# A helical minibinder against a bacterial acyltransferase

The target is an acyltransferase from Gammaproteobacteria. Its binding site combines a partly hydrophobic helical surface, neighboring strands, and loops bearing histidines and acidic residues. The binder has 78 residues and meets this site with two helices. Every structure and binding effect here is computed, not measured.

Target sequence: MEGAHDDLEQRLWHIAAGAERELALFSESLTPRIYGSTELAATLRSLVTGHARHRVRILVRRPEQVLSDGAHRLVELARTIPSRIQIRAATPPADTLRAEWIIADRQGYLLRHEFTDDHAVARRDDPGRAAALLAQFETYWAHGAPSRELAALRL

Starting binder: MKKKKKKLRKIKYVLEKMEIFLDDAIFTVSFKVPELEMKPPPSKKDKKILKEMEEILEILKRIYKILIKFKKIVEKML

In silico complex, binder last:
């Protein structure tokens, strides 16, 4: 029990920190325990400001739940840099999926087969599975919709 | 105490092999289900296969979850 949940946040950050060009994140609700750290937000900002073609794509299944605990660092970051950090809402049938993953470039990933599990499979160098996950992500992303809940609003 | 720990390490090793196998099986089945759903209208045979694959996927995930819990228990006993 000790360390399992802290381990997941840190393991995810380590995968994200290894990205050189792109991150693709498919998540139920971006739970702040896993995705809310200053370190992760700083990593994503550094990635996209390092080169004009670098990007972060975030696809969420329950956008209405992302801000339920208040402000979210990744949402604020996407609102600040919307051309390079984008958030979309998953649409059917992708909105019923339960797996959760992040893909670094086409090389590494962290995957949970169920978003409610603390156990993850993480690999920094497994391009075969990374490519398969990315292909699935690309399909879901292409059908993703804007999220009113997470979009930048006029003050 | 040392004999018990050797037995627990052997059990942990078997559970780790099962974990790798189940992870791969879940991934493989998960990849095929969306592939079938995204094709032009599936046949009646395809819909039946899809339902069966979803049932198998659910069972595999339940087994995987139990196996991970068991592995954590064994690890705490070491």
């Amino acid at each position: 029990m000790e360390g399992a949940h802290d381990d997941l946040e840190q393991r995810l950050w380590h995968i994200a920190a290894g990205a050189e060009r792109e991150l693709a994140l498919f998540s139920e609700s971006l739970t702040p325990r896993i995705y809310g750290s200053t370190e992760l937000a700083a990593t994503l900002r550094s990635l996209v400001t390092g080169h004009a073609r670098h990007r972060v794509r975030i696809l969420v299944r329950r956008p209405e739940q992302v801000l339920s605990d208040g402000a979210h660092r990744l949402v604020e970051l996407a609102r600040t840099i919307p051309s390079r950090i984008q958030i979309r809402a998953a649409t059917p049938p992708a909105d019923t999926l339960r797996a959760e993953w992040i893909i670094a470039d086409r090389q590494g990933y962290l995957l949970r087969h169920e978003f409610t599990d603390d156990h993850a499979v993480a690999r920094r160098d497994d391009p075969g599975r990374a490519a398969a996950l990315l292909a699935q992500f690309e399909t879901y992303w292409a059908h993703g919709a804007p999220s009113r809940e997470l979009a930048a609003l006029r003050l | 105490m040392k004999k018990k720990k050797k037995k627990l390490r052997k059990i942990k090793y078997v559970l780790e092999k099962m974990e790798i196998f189940l992870d791969d099986a879940i991934f493989t089945v998960s990849f095929k289900v969306p592939e079938l759903e995204m094709k032009p209208p599936p046949s009646k045979k395809d819909k039946k296969i899809l339902k069966e694959m979803e049932e198998i996927l659910e069972i595999l995930k339940r087994i995987y979850k139990i196996l991970i819990k068991f592995k954590k228990i064994v690890e705490k006993m070491l």

On the binder's first helix, Asp23 pairs with target Arg129, while Phe27 lies against target Leu111, Arg129, Ala132 and Leu133. The second helix follows the target loop from His113 to His119. Mutations always refer to the binder, and each variant is built on and compared with the current lead, the best design so far.

## The histidine-bearing loop and the edges of the site

The first variant is p.Ser30Asn/p.Lys61Arg/p.Tyr64Asn. Ser30 grazes target Gln136, Lys61 forms a salt bridge with target Glu114, and Tyr64 rests against target His113 and His119, hydrogen-bonding to the latter. The variant ranks far worse, and no reliable binding pose emerges. Losing the tyrosine ring is a plausible cause, though its effect is not isolated.

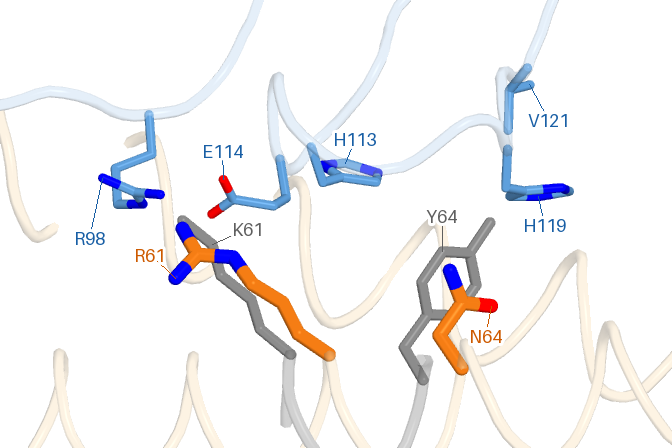
Mutations p.Lys61Arg/p.Tyr64Asn near target His113, Glu114 and His119, with old side chains gray, new ones orange and target residues blue. Throughout, dashed lines are the polar contacts of just the one model drawn; the description keeps to bonds found in a majority of the models.

In p.Glu37Leu/p.Lys65Arg/p.Lys72Arg, Glu37 starts out brushing target Pro93, Lys65 pairs with target Asp117, and Lys72 has no steady partner. The calculation favors this variant, which becomes the current lead. Leu37 settles against Pro93, Arg65 touches Asp117 without the salt bridge in this model, and Arg72 forms one with target Asp118. Binder Met38 also reaches target His143. Leucine probably suits the nonpolar proline ring, and arginine's length may help it reach the acidic loop, but the contributions cannot be separated.

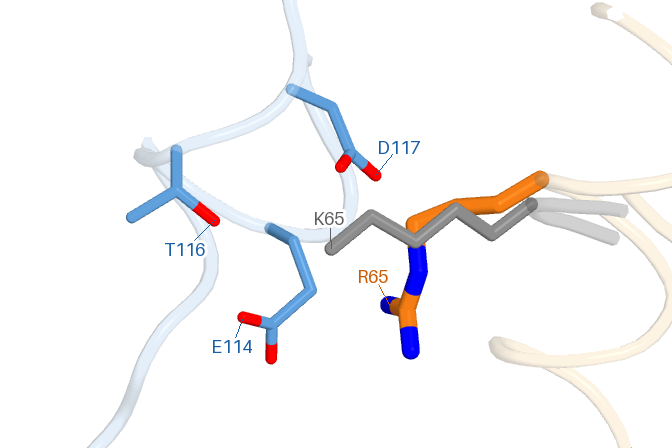
Mutation p.Lys65Arg beside target Glu114, Thr116 and Asp117.

Next, p.Glu19Leu/p.Glu58Lys replaces Glu19, which hydrogen-bonds to target His119, and Glu58, which sits near the like charge of target Glu114. The ranking is essentially unchanged, so the current lead stays. Neither new residue makes a lasting contact. Perhaps both positions matter little, or relief of repulsion offsets the lost hydrogen bond.

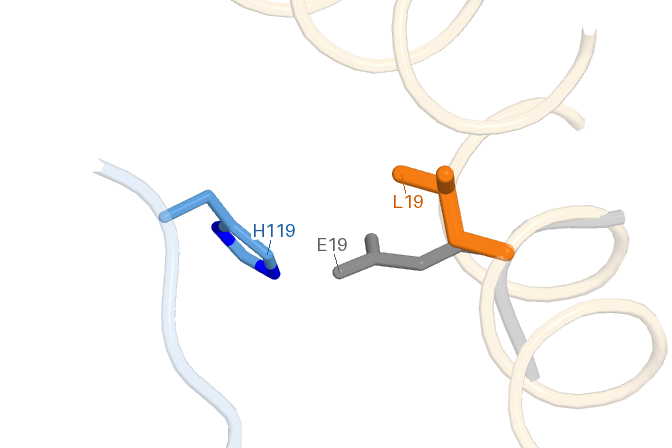
Mutation p.Glu19Leu beside target His119.

## Between target His113 and Arg129

Variant p.Asp23Glu/p.Phe27Glu/p.Tyr64Asn alters Asp23, which hydrogen-bonds to target His113 while pairing with Arg129, along with Phe27 on its hydrophobic patch and Tyr64 at the target histidines. It is strongly disfavored and cannot be placed with confidence. Burying a carboxylate where a phenyl ring sat is usually costly, although any of these mutations could contribute.

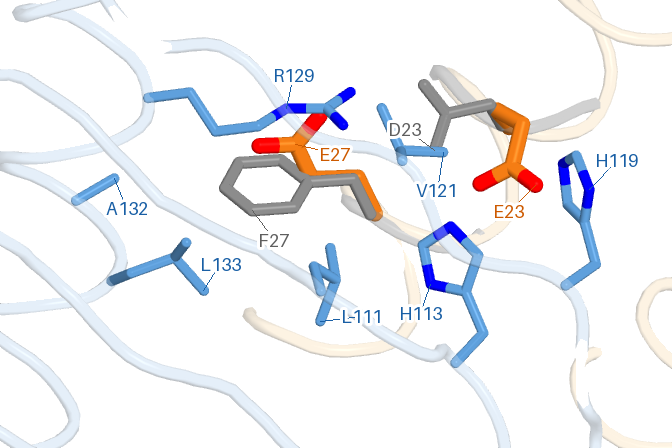
Mutations p.Asp23Glu/p.Phe27Glu, overlaid on the earlier pose, near target Leu111, His113, Arg129 and Leu133.

With p.Glu19Arg/p.Asp23Asn/p.Phe31Asn, the affected contacts are those of Glu19 with target His119, Asp23 with target His113 and Arg129, and Phe31 with target Ala132 and Gln136. Binding is predicted to suffer greatly, and the pose is uncertain. Asparagine resembles aspartate in shape but lacks its charge, so a missing salt bridge may be part of the reason.

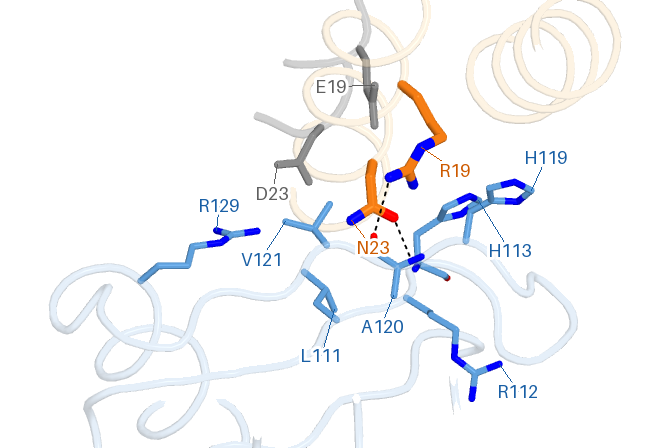
Mutations p.Glu19Arg/p.Asp23Asn near target His113, His119 and Arg129.

The single mutation p.Asp23Tyr changes only the residue linking target His113 and Arg129. It ranks far worse, with no dependable pose. Here the loss can be assigned to position 23: a bulky neutral ring probably cannot replace a compact carboxylate between these polar partners.

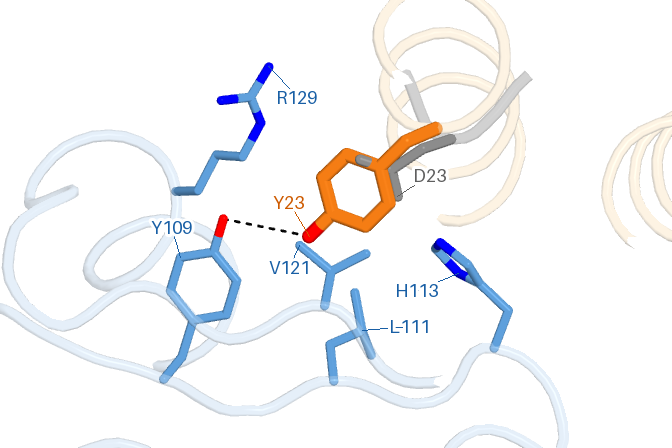
Mutation p.Asp23Tyr among target Leu111, His113, Val121 and Arg129.

## Around target Gln136 and Glu114

Variant p.Phe31Ile/p.Pro34Gln changes Phe31, lying against target Ala132 and Gln136, and Pro34, against target Leu97 and Tyr140. It is predicted to improve binding and becomes the current lead. Ile31 only skims Gln136, but Gln34 keeps the proline's partners and hydrogen-bonds to Gln136 and Tyr140. Binder Leu37 gains target Leu97, and Met38 trades target His143 for Tyr140. The new hydrogen bonds may help, as may removing a helix-distorting proline, though neither mutation is tested alone.

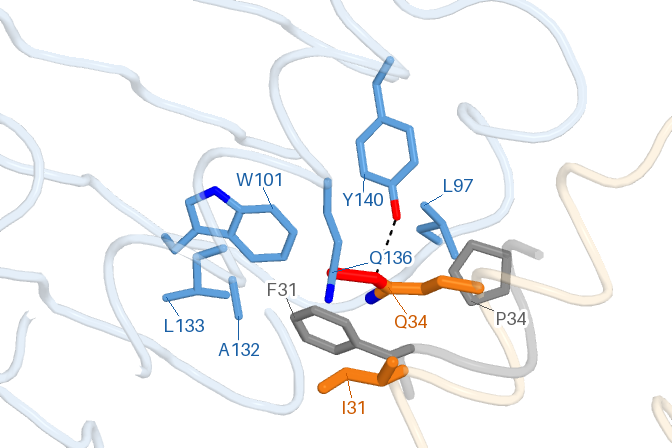
Mutations p.Phe31Ile/p.Pro34Gln near target Leu97, Ala132, Gln136 and Tyr140.

In p.Glu19Val/p.Lys61Tyr, the original Glu19 hydrogen-bonds to target His119, while Lys61 pairs with target Glu114 and bonds to the His113 backbone. This variant ranks worse. Val19 hardly reaches His119, and Tyr61 lies against His113 and Glu114 with a hydrogen bond to target Asp117. Since an earlier variant loses Glu19 with little net effect, removing the positive charge beside an acidic loop is the likelier cause.

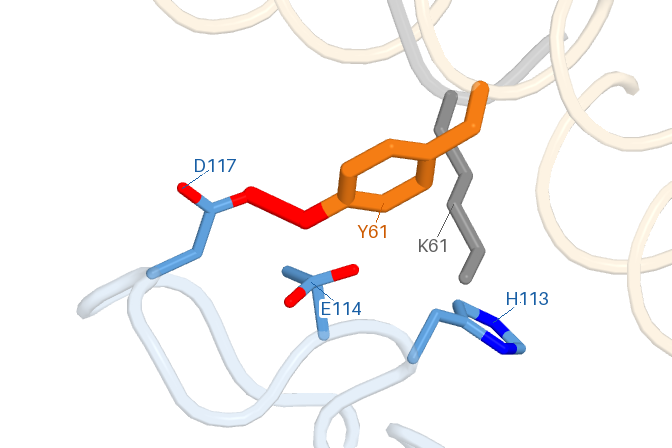
Mutation p.Lys61Tyr beside target His113, Glu114 and Asp117.

## Target Arg129 and the surrounding contacts

Variant p.Asp23Gln/p.Ile26Arg replaces neighbors that both touch target His113, with Asp23 also bridging to target Arg129. The calculation strongly disfavors it and finds no convincing pose. Removing a negative charge and adding a positive one may make this surface a poor match for Arg129.

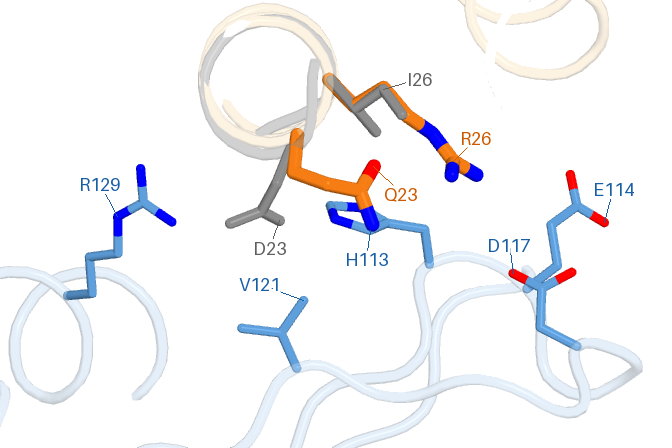
Mutations p.Asp23Gln/p.Ile26Arg near target His113, Val121 and Arg129.

The pair p.Asp23Tyr/p.Arg72Ser changes the salt-bridge partners of target Arg129 and Asp118, respectively. It ranks far worse. The binder adopts a different pose, with Tyr23 against target Arg45 and Leu77 and hydrogen-bonded to the backbone of target Arg73 and Leu77, while Ser72 has no steady partner. These contacts probably reflect displacement from the original site, so their appearance is no sign of progress.

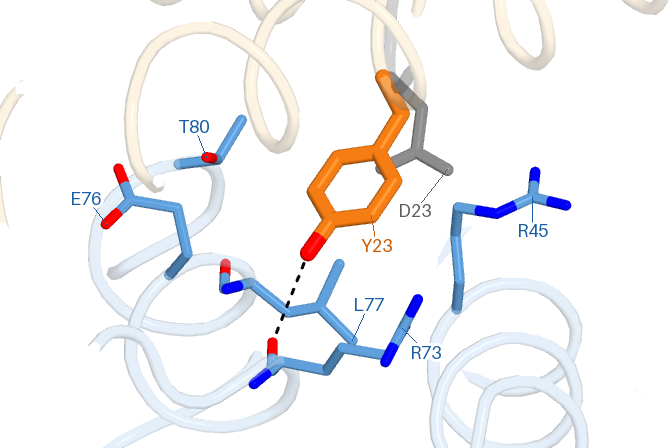
Mutation p.Asp23Tyr near target Arg45, Arg73 and Leu77, with the old binder overlaid on the new pose.

Variant p.Asp23Gln/p.Arg72Ser alters the same links to target Arg129 and Asp118. It is predicted to impair binding severely, and its placement is unresolved. Glutamine and serine can form hydrogen bonds, but neither supplies the charge these partners appear to prefer.

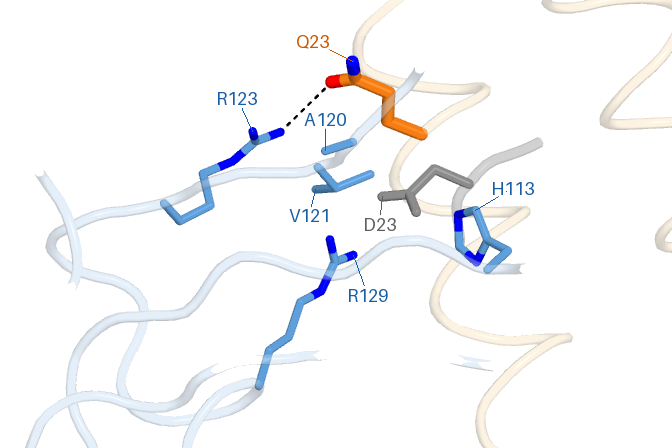
Mutation p.Asp23Gln near target His113, Val121 and Arg129.

On its own, p.Phe27Leu replaces the ring resting on target Arg129, Ala132 and Leu133. The result ranks far worse. Leu27 retains only Arg129; elsewhere, binder Leu37 loses target Leu97 and Lys61 no longer nestles against target His113. Hydrophobicity alone seems insufficient, and the ring's size and flat shape are probably needed to span this patch.

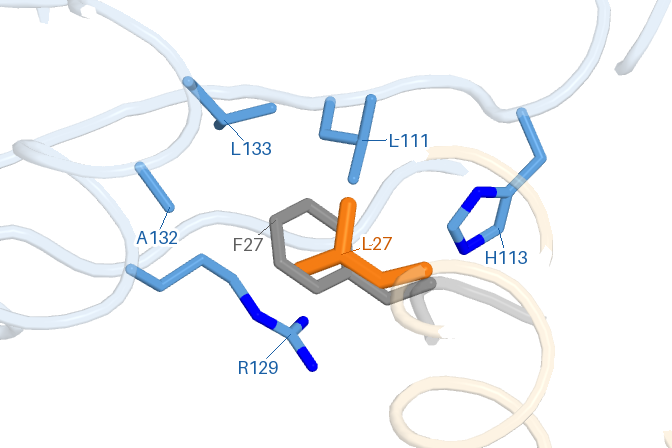
Mutation p.Phe27Leu among target Leu111, Arg129, Ala132 and Leu133.

In p.Asp23Thr/p.Phe27Asp/p.Gln34Leu, Asp23 and Phe27 both begin in contact with target Arg129, and Gln34 hydrogen-bonds to target Gln136 and Tyr140. The combination is heavily disfavored, leaving no trustworthy pose. It puts charge on a hydrophobic patch while removing polar interactions on either side, and each change could plausibly hurt.

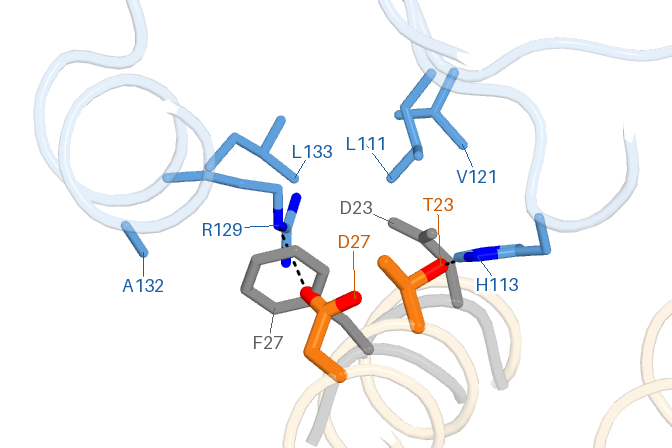
Mutations p.Asp23Thr/p.Phe27Asp near target His113, Arg129 and Leu133.

Variant p.Asp23Thr/p.Gln34Val/p.Arg72Lys changes Asp23 at target His113 and Arg129, Gln34 at target Gln136 and Tyr140, and Arg72 at target Asp118. Predicted binding falls sharply. Thr23 touches His113 but forms no salt bridge, Val34 meets target Leu97 and Tyr140 without hydrogen bonds, and Lys72 has no stable contact. Binder Leu37, Met38 and Lys61 also lose interactions. Simple contact apparently cannot replace the polar pairings.

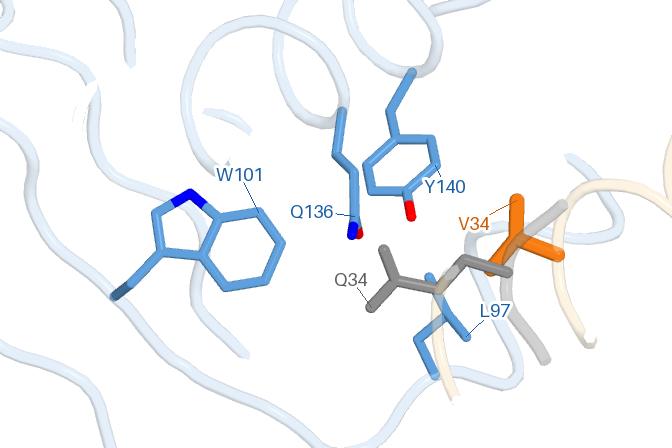
Mutation p.Gln34Val among target Leu97, Trp101, Gln136 and Tyr140.

## From target Pro93 to the acidic loop

With p.Met38Glu/p.Lys61Tyr, the original Met38 lies against target Pro93, Thr139 and Tyr140, and Lys61 engages target His113 and Glu114. The variant ranks far worse and has no reliable pose. Glutamate probably fits poorly on methionine's largely nonpolar surface, compounding the loss of the lysine's salt bridge.

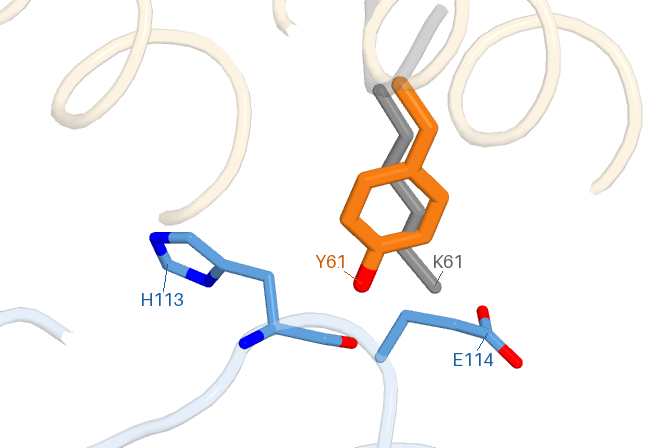
Mutation p.Lys61Tyr, overlaid on the earlier pose, beside target His113 and Glu114.

Variant p.Asp23Arg/p.Asp24Glu changes adjacent aspartates: Asp23 pairs with target Arg129, which Asp24 only grazes. The calculation strongly disfavors it, and no clear arrangement emerges. Arginine at position 23 would probably crowd and repel Arg129, and the acid next door evidently does not compensate.

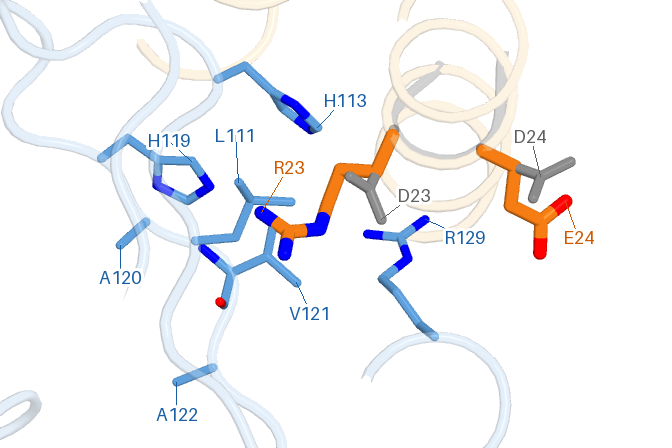
Mutations p.Asp23Arg/p.Asp24Glu, overlaid on the earlier pose, near target His113, Val121 and Arg129.

In p.Asp23Ala/p.Lys61Arg/p.Arg65Pro, the original residues form salt bridges with target Arg129, Glu114 and Asp117, respectively. This variant ranks far worse. The pose shifts: Ala23 skims target Val121 and Arg123, Arg61 engages target His113 and Asp117, and Pro65 meets target His119. Binder Asp24, Ile26 and Phe27 gain contacts, but Glu19 loses its bond to His119 and Leu37 leaves target Pro93. Losing the carboxylate and putting proline in a helix could both promote the shift.

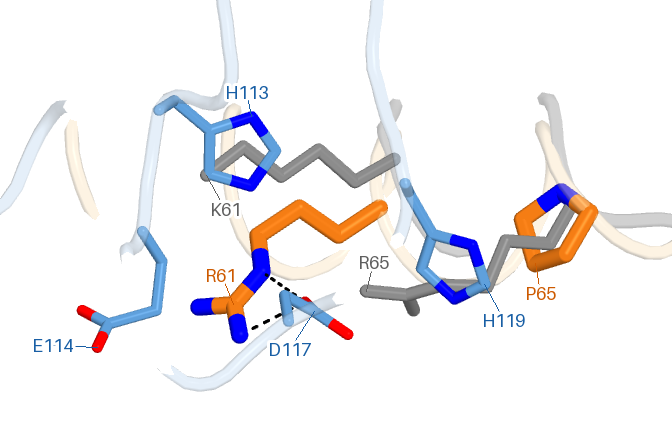
Mutations p.Lys61Arg/p.Arg65Pro near target His113, Glu114, Asp117 and His119, with the old binder overlaid on the new pose.

## The strand surface at target Leu111

The mutation p.Ser30Met replaces a serine with no steady target contact in the current lead. It ranks better and is carried forward. Met30 reaches target Leu111, while binder Ile31 gains target Ala132 and Gln34 gains target Trp101. Lys61 loses its bond to the target His113 backbone, and Arg65 sits less snugly against target Asp117. The longer, flexible nonpolar side chain probably fills space that serine leaves empty.

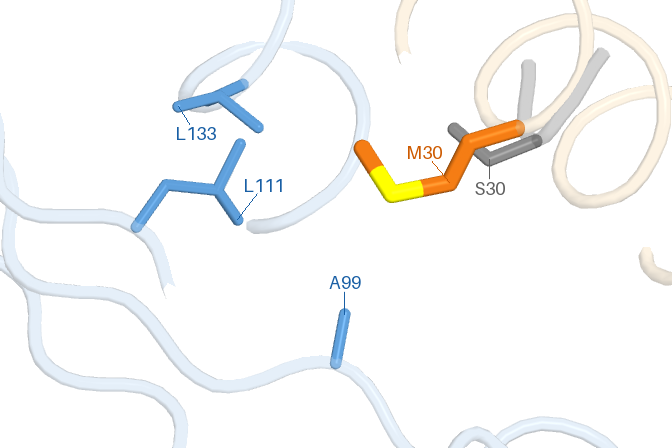
Mutation p.Ser30Met among target Ala99, Leu111 and Leu133.

Variant p.Phe27Tyr/p.Met30Arg/p.Met38Ile changes Phe27 on target Leu111, Arg129, Ala132 and Leu133, Met30 on Leu111, and Met38 on target Pro93, Thr139 and Tyr140. It is predicted to impair binding greatly. Tyr27 keeps only Arg129 and Ile38 only Thr139, while Arg30 touches target Ala99 and hydrogen-bonds to target His113. Binder Asp23, Ile31 and Gln34 lose contacts, and Lys61 approaches the like charge of target Arg98. Added polarity and altered shape probably disrupt the hydrophobic fit, though no single mutation can be blamed.

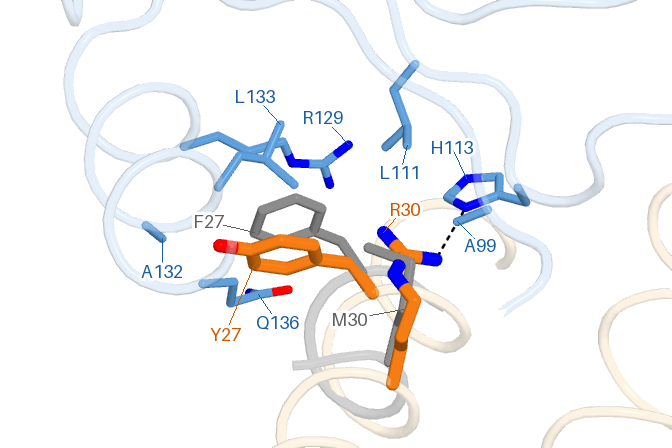
Mutations p.Phe27Tyr/p.Met30Arg near target Ala99, Leu111, His113 and Arg129.

## The whole interface

The best design carries p.Ser30Met/p.Phe31Ile/p.Pro34Gln/p.Glu37Leu/p.Lys65Arg/p.Lys72Arg. It ranks far better than the starting binder, and its interface is predicted with confidence.

Final binder: MKKKKKKLRKIKYVLEKMEIFLDDAIFTVMIKVQELLMKPPPSKKDKKILKEMEEILEILKRIYRILIKFKRIVEKML

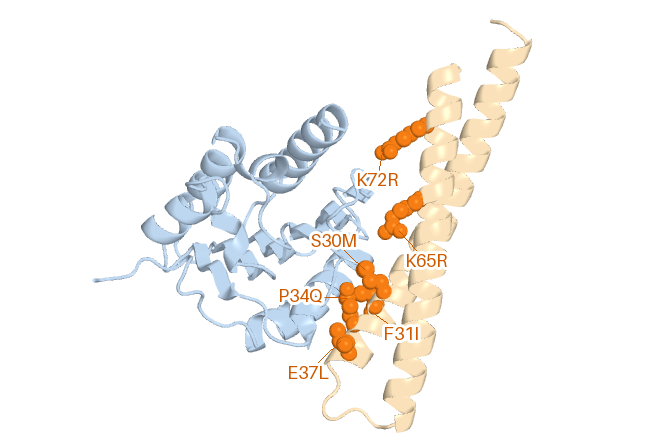
The final complex, with the target pale blue, the binder pale orange and side chains that differ from the start as orange spheres.

On the binder's first helix, the predictions favor aspartate at position 23, between target His113 and Arg129, and phenylalanine at 27, across the adjoining hydrophobic patch. They also favor methionine at 30, reaching target Leu111. Single mutations support each of these choices. Evidence from combined mutations supports a hydrogen-bonding glutamine at 34, alongside Ile31, and nonpolar Leu37 and Met38 around target Pro93.

On the second helix, the favored design presents positive side chains at 61, 65 and 72 to target Glu114, Asp117 and Asp118, with Tyr64 against the target histidines. These preferences also rest on combined mutations.

The predictions argue against replacing Asp23, shrinking Phe27, placing charge at 27, 30 or 38, removing the positive charges facing the acidic loop, or putting proline within the contacting helices.